# Antibody recognition of a helical surface on stage V sporulation protein T

The binder covers a helical surface of stage V sporulation protein T from Tissierella, where hydrophobic side chains lie among acidic and basic ones. The binder is an antibody Fv, and the target sequence may be one domain of the full protein. All structures and binding effects described here are computed predictions rather than measurements.

Target: MEHTGIVRRIDELGRVVIPKEIRRTLRIREGDPLEVSTNSKDGTVTLKKYHTEKVFDFEDEELEEIIAALKERIKDRDIIIRQHDLTESSQITEDEILKYKQSRYLCRTIINKINEIVERGVNNVD

Starting design: VH: QVELVQSGAEVKKPGESLKISCKGSGYRFSLYIIGWVRQAPGKGLEWMGEIDLVNSDTEYSPSFQGQVTISADKSISTAYLQWSSLKASDTAMYYCARDNLDANSYPYWGQGTLVTVSS VL: DIALTQPASVSGSPGQSITISCTGTSSDVIGMGAISWYQQHPGKAPKLMIYEVSKRASGVSNRFSGSKSGNTASLTISGLQAEDEADYYCSSYDGATGITVFGGGTKLTVL

Folding the sequences together gives this model.
Amino acid sequence: MEHTGIVRRIDELGRVVIPKEIRRTLRIREGDPLEVSTNSKDGTVTLKKYHTEKVFDFEDEELEEIIAALKERIKDRDIIIRQHDLTESSQITEDEILKYKQSRYLCRTIINKINEIVERGVNNVD
Amino acid sequence: QVELVQSGAEVKKPGESLKISCKGSGYRFSLYIIGWVRQAPGKGLEWMGEIDLVNSDTEYSPSFQGQVTISADKSISTAYLQWSSLKASDTAMYYCARDNLDANSYPYWGQGTLVTVSS
Amino acid sequence: DIALTQPASVSGSPGQSITISCTGTSSDVIGMGAISWYQQHPGKAPKLMIYEVSKRASGVSNRFSGSKSGNTASLTISGLQAEDEADYYCSSYDGATGITVFGGGTKLTVL
């Protein structure tokens, strides 16, 4: 918890202003939803940025192409890394191998994020 | 919730054909991989192969290449494992399993289909 | 030609830690592969416990951990409990070939 030293009064309608400086730092914009939670043991009220459901604007066929491209890129990286690991006189430098490993990791990360959104979208549909 | 429901147990004779199914629900079937895993009575797990529904590619274990056919029908969210001529040694439990888009592991499994091949 | 070797059985008492090993027939099986561990209780489907060597699957207790060193992957179960009694399989996925291989399995008995 970071202490700001800022004090604000609640008004007759129960409203309190979040200072502009804090809104800018936490990237809270006009209209953003905030989740309100309380801890009655220590008397705190917490305002947290509420995550709206992420949605893809892609059709299923477009998602299939994106996933296929990422999988092909992962496979190409796996082949290159395997060749380097098995070959004494590899033409690929250690710095280049690191870049291939980083690219593969990023592709997997993107796929995992797509999976989270796809799984979340299905669970929210009746 | 992701669910894989397999077809019921089969009792067959050697030489007969068989096609067992694995129906996926609760997720976008066409985006994932379905793998097939065999377990003979009292034995361990054996990977048979998989179908990547995104690009329609199949991959088979060298031990099972040419012995079974893996296929799918995306329109009914169903993957298949098929034999043209069963052998007594095909007696086993058969599982389908779904990946997590990256093909490196199977977090979801069907309940299994017991296939018994005897005279 | 690619195979994964596991001990046939291991045992431990409640509260102890145990380790199950998984060794490839060549060093690139473990070194190059995405290593996973599955738990299987009698009559049940396998359950993914660990993937990518050391990442726990969703809902899996932090008593389960995975590692590798050289050509051997290891599954460690700390604070052993009766419900941990099961068969455990390692697997290796080779992203270059698309081939998955399972180990022979290890029966864990909780004494």

HC and LC mark the binder's heavy and light chains. Numbering runs sequentially along each chain, without an antibody numbering scheme.

## Round 1: HC D52W and HC V54W

With HC D52W and HC V54W in CDR-H2, the variant ranks lower than the start. Neither design can be placed reliably on the target, so contacts cannot explain the cost of the two bulky rings. The start remains the best design so far.

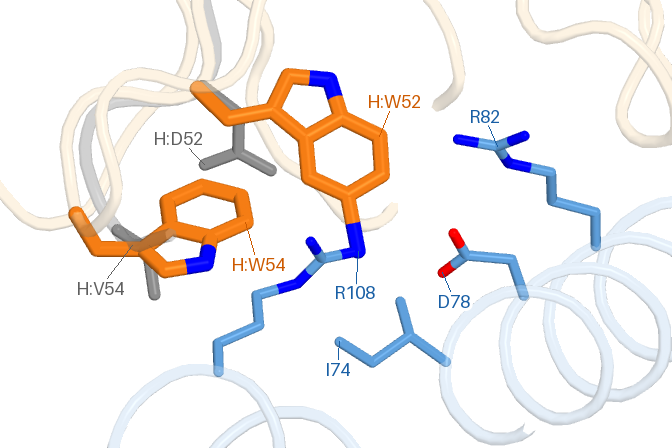
HC D52W and HC V54W near target I74, D78, R82 and R108, with the old binder overlaid on the new pose (old side chains gray, new orange, target residues blue). Only one of the repeated predictions is pictured each time, with dashes for its possible hydrogen bonds; the discussion ignores those that don't recur across predictions.

## Round 2: LC A34Y

The predicted effect of LC A34Y, in CDR-L1, is positive. The binder now has a defined pose, with the tyrosine against target R108. An aromatic ring offers arginine a broad face that alanine lacks, which plausibly explains the gain. The edit is kept.

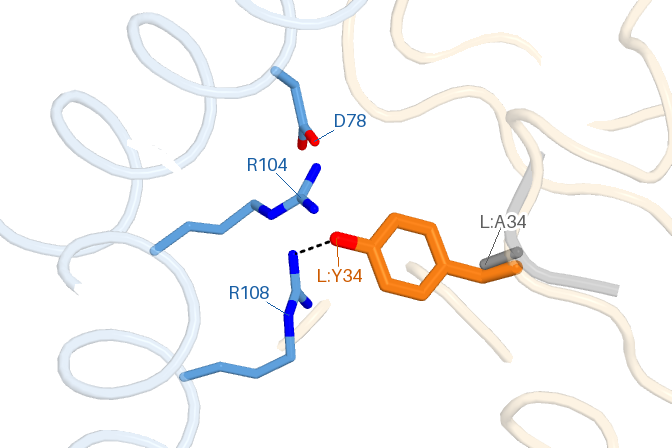
LC A34Y with target D78, R104 and R108.

## Round 3: HC D52Y and LC S58F

Combining HC D52Y with LC S58F, in CDR-L2, makes the design far less likely to bind, by the model. Beforehand, HC D52 forms a salt bridge with target K71, while LC S58 makes no stable contact. Afterwards the pose is uncertain. Tyrosine may crowd the lysine, although either edit could be responsible, and both are dropped.

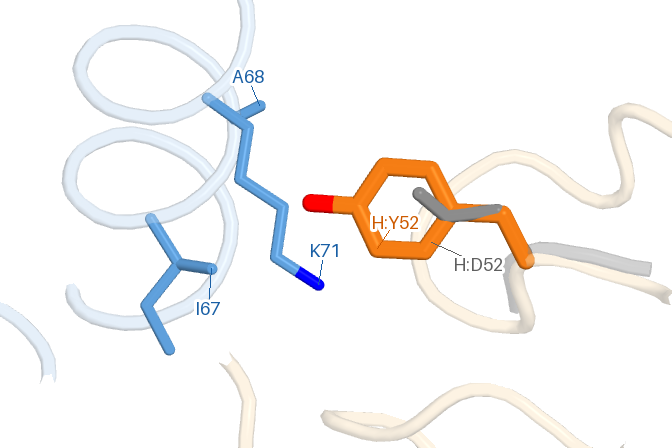
HC D52Y with target I67, A68 and K71.

## Round 4: HC I33T and HC D57K

HC I33T in CDR-H1 and HC D57K in CDR-H2 together come out ahead in the prediction. HC position 33 only grazes target K71 before and after, and HC position 57 has no lasting partner, so their own contacts explain little. HC V54 newly rests against target I67, suggesting that its loop settles differently. Both edits carry forward.

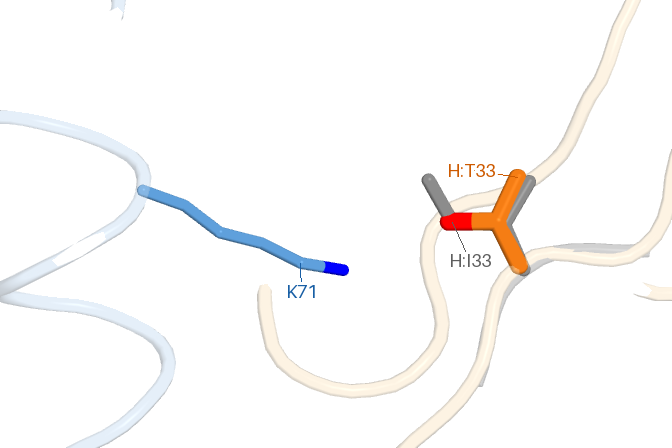
HC I33T beside target K71.

## Round 5: HC D102L and HC N104Y

The CDR-H3 edits HC D102L and HC N104Y leave the prediction essentially unchanged. Leucine packs against target R108 and I111, which the aspartate only brushes along with N112. Tyrosine keeps the asparagine's faint contact with target R108 and adds one with I74. The extra packing brings no net benefit, and neither edit is kept.

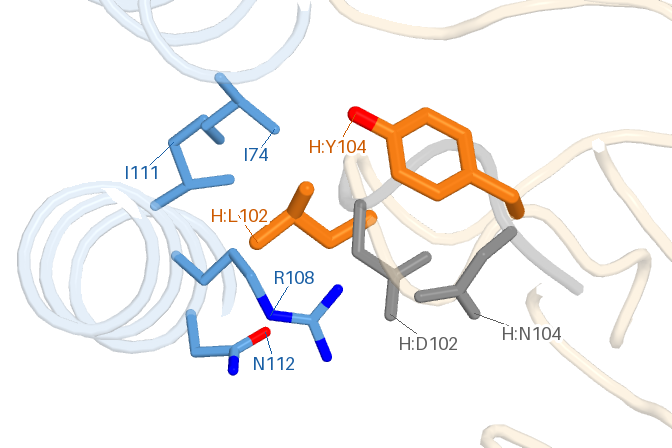
HC D102L and HC N104Y with target I74, R108, I111 and N112.

## Round 6: LC D28L and LC G95H

The calculation disfavors LC D28L in CDR-L1 paired with LC G95H in CDR-L3. Leucine loses the aspartate's light touch on target L86. Where glycine skims target K75 and D78, histidine packs against I74 and D78 and hydrogen-bonds to D78. The LC S27 backbone also gains a hydrogen bond to target R82. Losing an acid or a flexible glycine may outweigh these additions, and the pair is discarded.

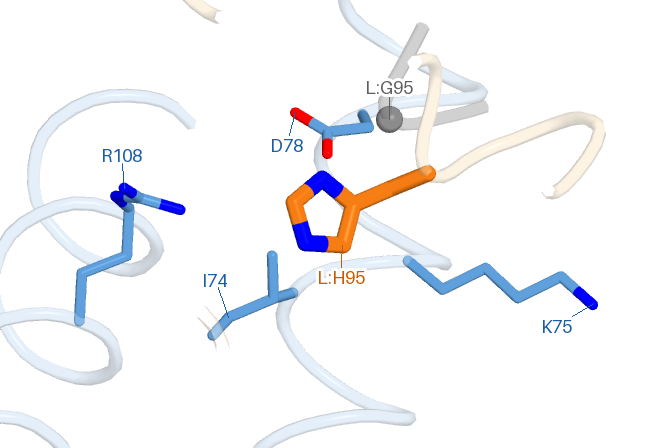
LC G95H with target I74, K75, D78 and R108.

## Round 7: LC M32Y and LC A96S

With LC M32Y in CDR-L1 and LC A96S in CDR-L3, the variant ranks about level with the best design so far. Tyrosine covers target R82 and D85 as methionine does, and serine meets target D78 and I79 as alanine does. Similar contacts fit the similar result, and the earlier residues stay.

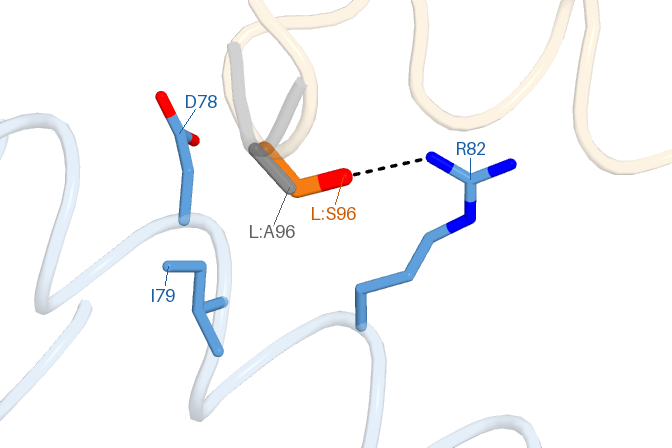
LC A96S with target D78, I79 and R82.

## Round 8: HC L31S and HC T33W

HC L31S and HC T33W, both in CDR-H1, have a strongly negative predicted effect. Beforehand, the leucine lies against target E64, I67 and V118, and the threonine just reaches K71. The variant has no reliable placement and is set aside. Serine probably sacrifices hydrophobic packing, and tryptophan may not fit, but their effects cannot be separated.

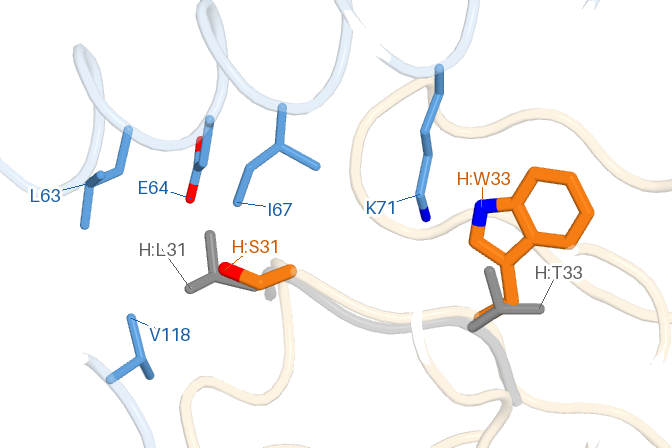
HC L31S and HC T33W overlaid on the earlier pose, with target L63, E64, I67, K71 and V118.

## Round 9: HC L101I and LC Y34W

HC L101I in CDR-H3, together with LC Y34W, comes out behind in the prediction. Isoleucine retains packing against target I67, I111 and N115 and adds a backbone hydrogen bond to K71. Tryptophan, like tyrosine, lies against target R108. These contacts do not explain the decline, and neither edit is retained.

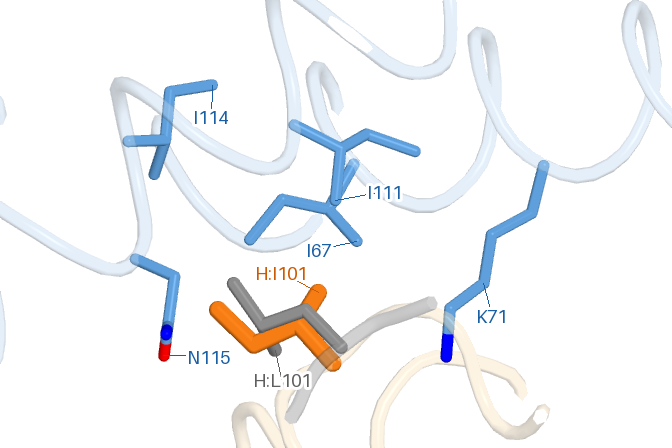
HC L101I with target I67, K71, I111, I114 and N115.

## Round 10: HC R28Y and HC L101I

Pairing HC L101I with HC R28Y, in CDR-H1, has a roughly neutral predicted effect. Isoleucine behaves as before. Tyrosine gives up the arginine's salt bridge to target D60 but stays against V118, and it packs and hydrogen-bonds with both D60 (bonding to its backbone) and E64. HC T33 gains a hydrogen bond to target K71, while HC S30 loses one to E64 and HC L31 leaves I67.

These changes may cancel, and the pair is not adopted. The comparison hints that LC Y34W is the costlier edit in round 9.

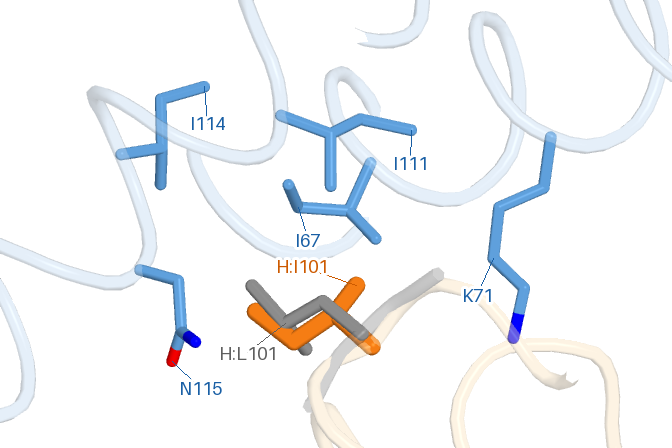
HC L101I among target I67, K71, I111, I114 and N115.

## Round 11: HC N104T and LC D94V

HC N104T with LC D94V, in CDR-L3, is favored by the calculation. Threonine grazes target R108 just as asparagine does, while valine loses the aspartate's salt bridge to target R82 and finds no steady partner. The contacts leave the gain unexplained, but they show that this bridge is dispensable here. Both edits are kept.

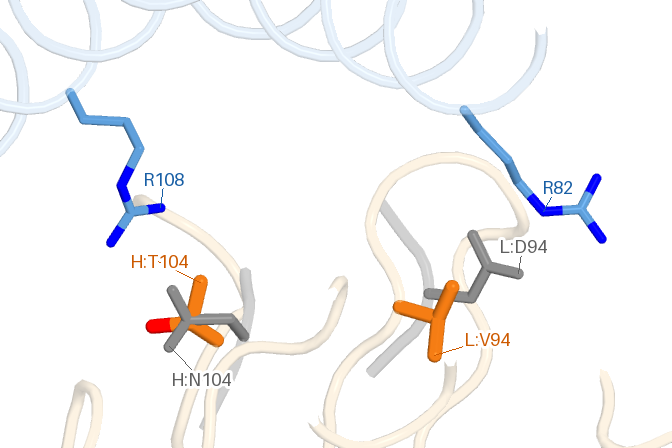
LC D94V and HC N104T with target R82 and R108.

## Round 12: HC R28G and LC A96R

The variant carrying HC R28G and LC A96R ranks far lower. In the best design so far, HC R28 pairs with target D60 and leans on V118, while LC A96 nestles against D78, I79 and R82. The edits leave no dependable pose. Glycine removes the bridging side chain, and the new arginine may crowd or repel target R82. Both are dropped.

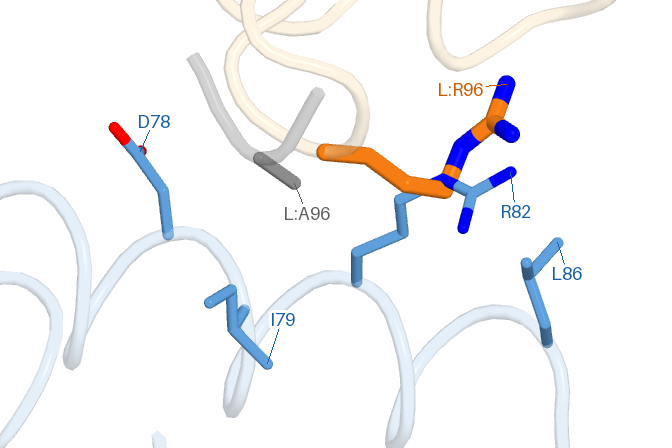
LC A96R overlaid on the earlier pose, with target D78, I79, R82 and L86.

## Round 13: HC L101T and LC G95A

By the model, HC L101T and LC G95A make binding much less likely. The leucine sits among target I67, I111, I114 and N115, with a backbone hydrogen bond to K71, and the glycine skims K75 and D78. After editing, the pose is unresolved. Threonine may be too short and polar for this patch, or even a methyl may disturb the LC loop. Neither edit carries forward.

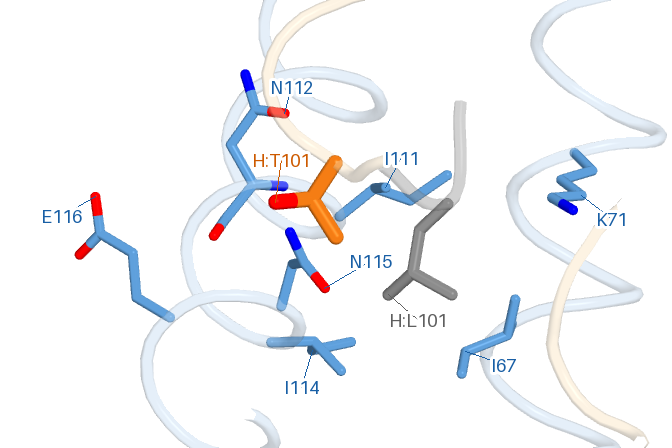
HC L101T overlaid on the earlier pose, with target residues including I67, I111, I114 and N115.

## Round 14: HC A103G

On its own, HC A103G in CDR-H3 makes no clear difference to the prediction. Neither residue holds a stable contact with the target, so the methyl group appears to contribute little. Alanine stays in the best design so far.

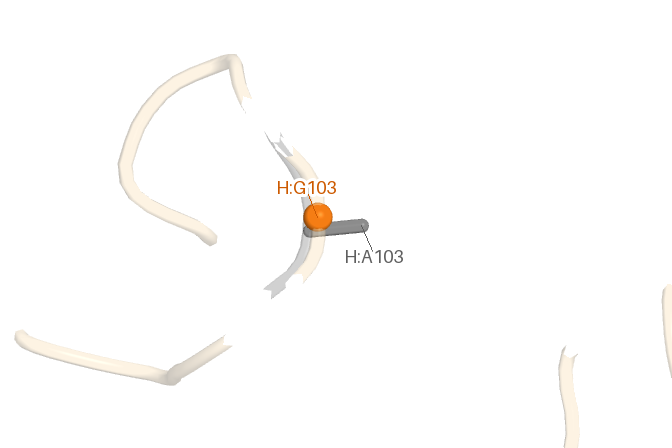
HC A103G, with no target residue close enough to draw.

## Round 15: LC G95N and LC G98Y

The CDR-L3 edits LC G95N and LC G98Y are strongly disfavored by the calculation. Asparagine presses against target D78 and tyrosine against K75, where the glycines make little or no contact, but LC A96 loses its packing against target R82. The loop may need glycine to hold its shape, and both glycines stay.

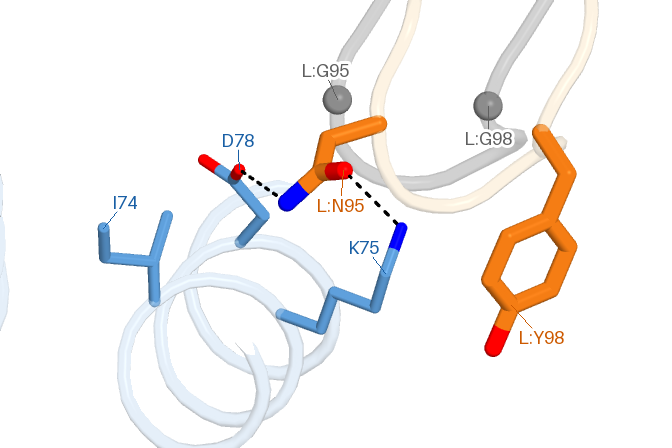
LC G95N and LC G98Y with target I74, K75 and D78.

## Round 16: HC D52I and HC N100M

HC D52I plus HC N100M, in CDR-H3, comes out about even in the prediction. The salt bridge to target K71 gives way to a glancing isoleucine contact. Meanwhile, HC position 100 goes from brushing target N115 to forming a backbone hydrogen bond with it, and HC E59 gains a salt bridge to target K75. The trade seems balanced, and the pair is not kept.

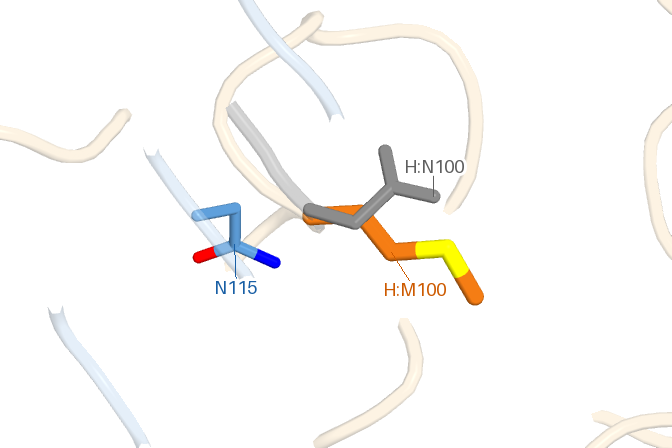
HC N100M beside target N115.

## Round 17: HC D52T and HC A103G

With HC D52T and HC A103G, the design ranks higher. Threonine packs against target K71 in place of the salt bridge, and glycine lightly touches the same lysine. HC E59 gains a salt bridge with target K75, although the like charge of HC K57 also comes close to K75. Since HC A103G alone is neutral, the threonine probably drives the gain, perhaps helped by the glycine. Both edits are kept.

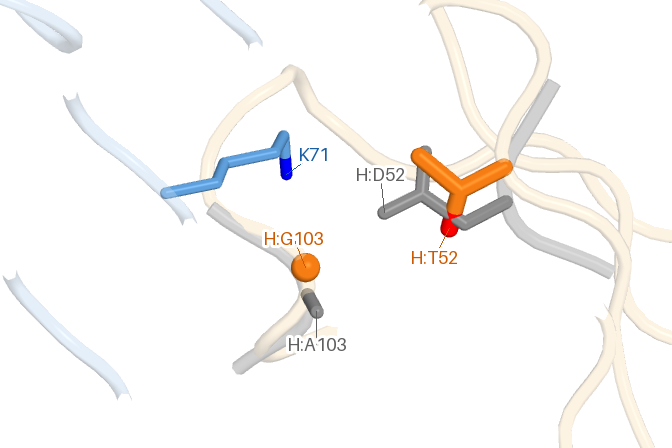
HC D52T and HC A103G beside target K71.

## The final design

The round 17 design is the best overall and ranks far above the start in the prediction. It carries HC I33T, D52T, D57K, A103G and N104T, with LC A34Y and D94V.

Final design: VH: QVELVQSGAEVKKPGESLKISCKGSGYRFSLYTIGWVRQAPGKGLEWMGEITLVNSKTEYSPSFQGQVTISADKSISTAYLQWSSLKASDTAMYYCARDNLDGTSYPYWGQGTLVTVSS VL: DIALTQPASVSGSPGQSITISCTGTSSDVIGMGYISWYQQHPGKAPKLMIYEVSKRASGVSNRFSGSKSGNTASLTISGLQAEDEADYYCSSYVGATGITVFGGGTKLTVL

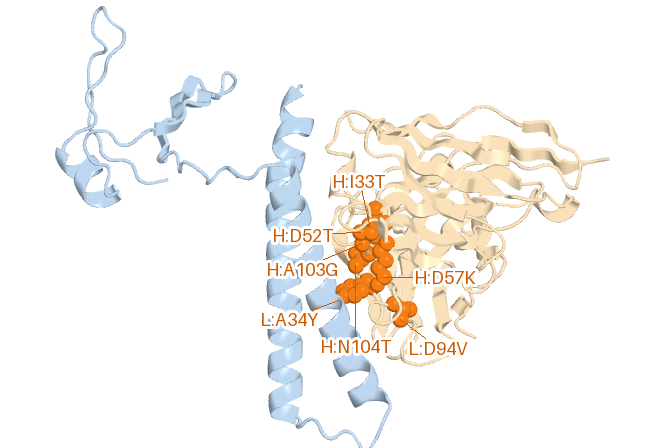
The final complex, with the target pale blue, the binder pale orange and side chains that differ from the start as orange spheres.

## What this target wants from a binder

The predictions favor aliphatic side chains over the target's hydrophobic patch: HC L31 against L63, I67 and V118, and HC L101 against I67, I111 and I114. They also favor tyrosine at LC 34 against target R108, the one gain traced to a lone edit, and a compact threonine at HC 52 against target K71.

Around this packing, the modelled interface matches charges. HC R28 pairs with target D60, HC E59 with K75, HC R98 with E119, HC D102 with R108 and LC D28 with R82. HC S30 hydrogen-bonds to target E64, and HC Y32 and the HC N100 backbone to N115. LC M32 and a small residue at LC 96 cover the helix around target R82.

The calculation disfavors variants with aromatics at HC 52, small polar residues at HC 31 or 101, replacements for LC G95, or glycine at HC 28 alongside arginine at LC 96. These warnings all come from paired edits, so blame on any one position is tentative. Overall, fit appears to matter more than added contacts or any one of the salt bridges traded away.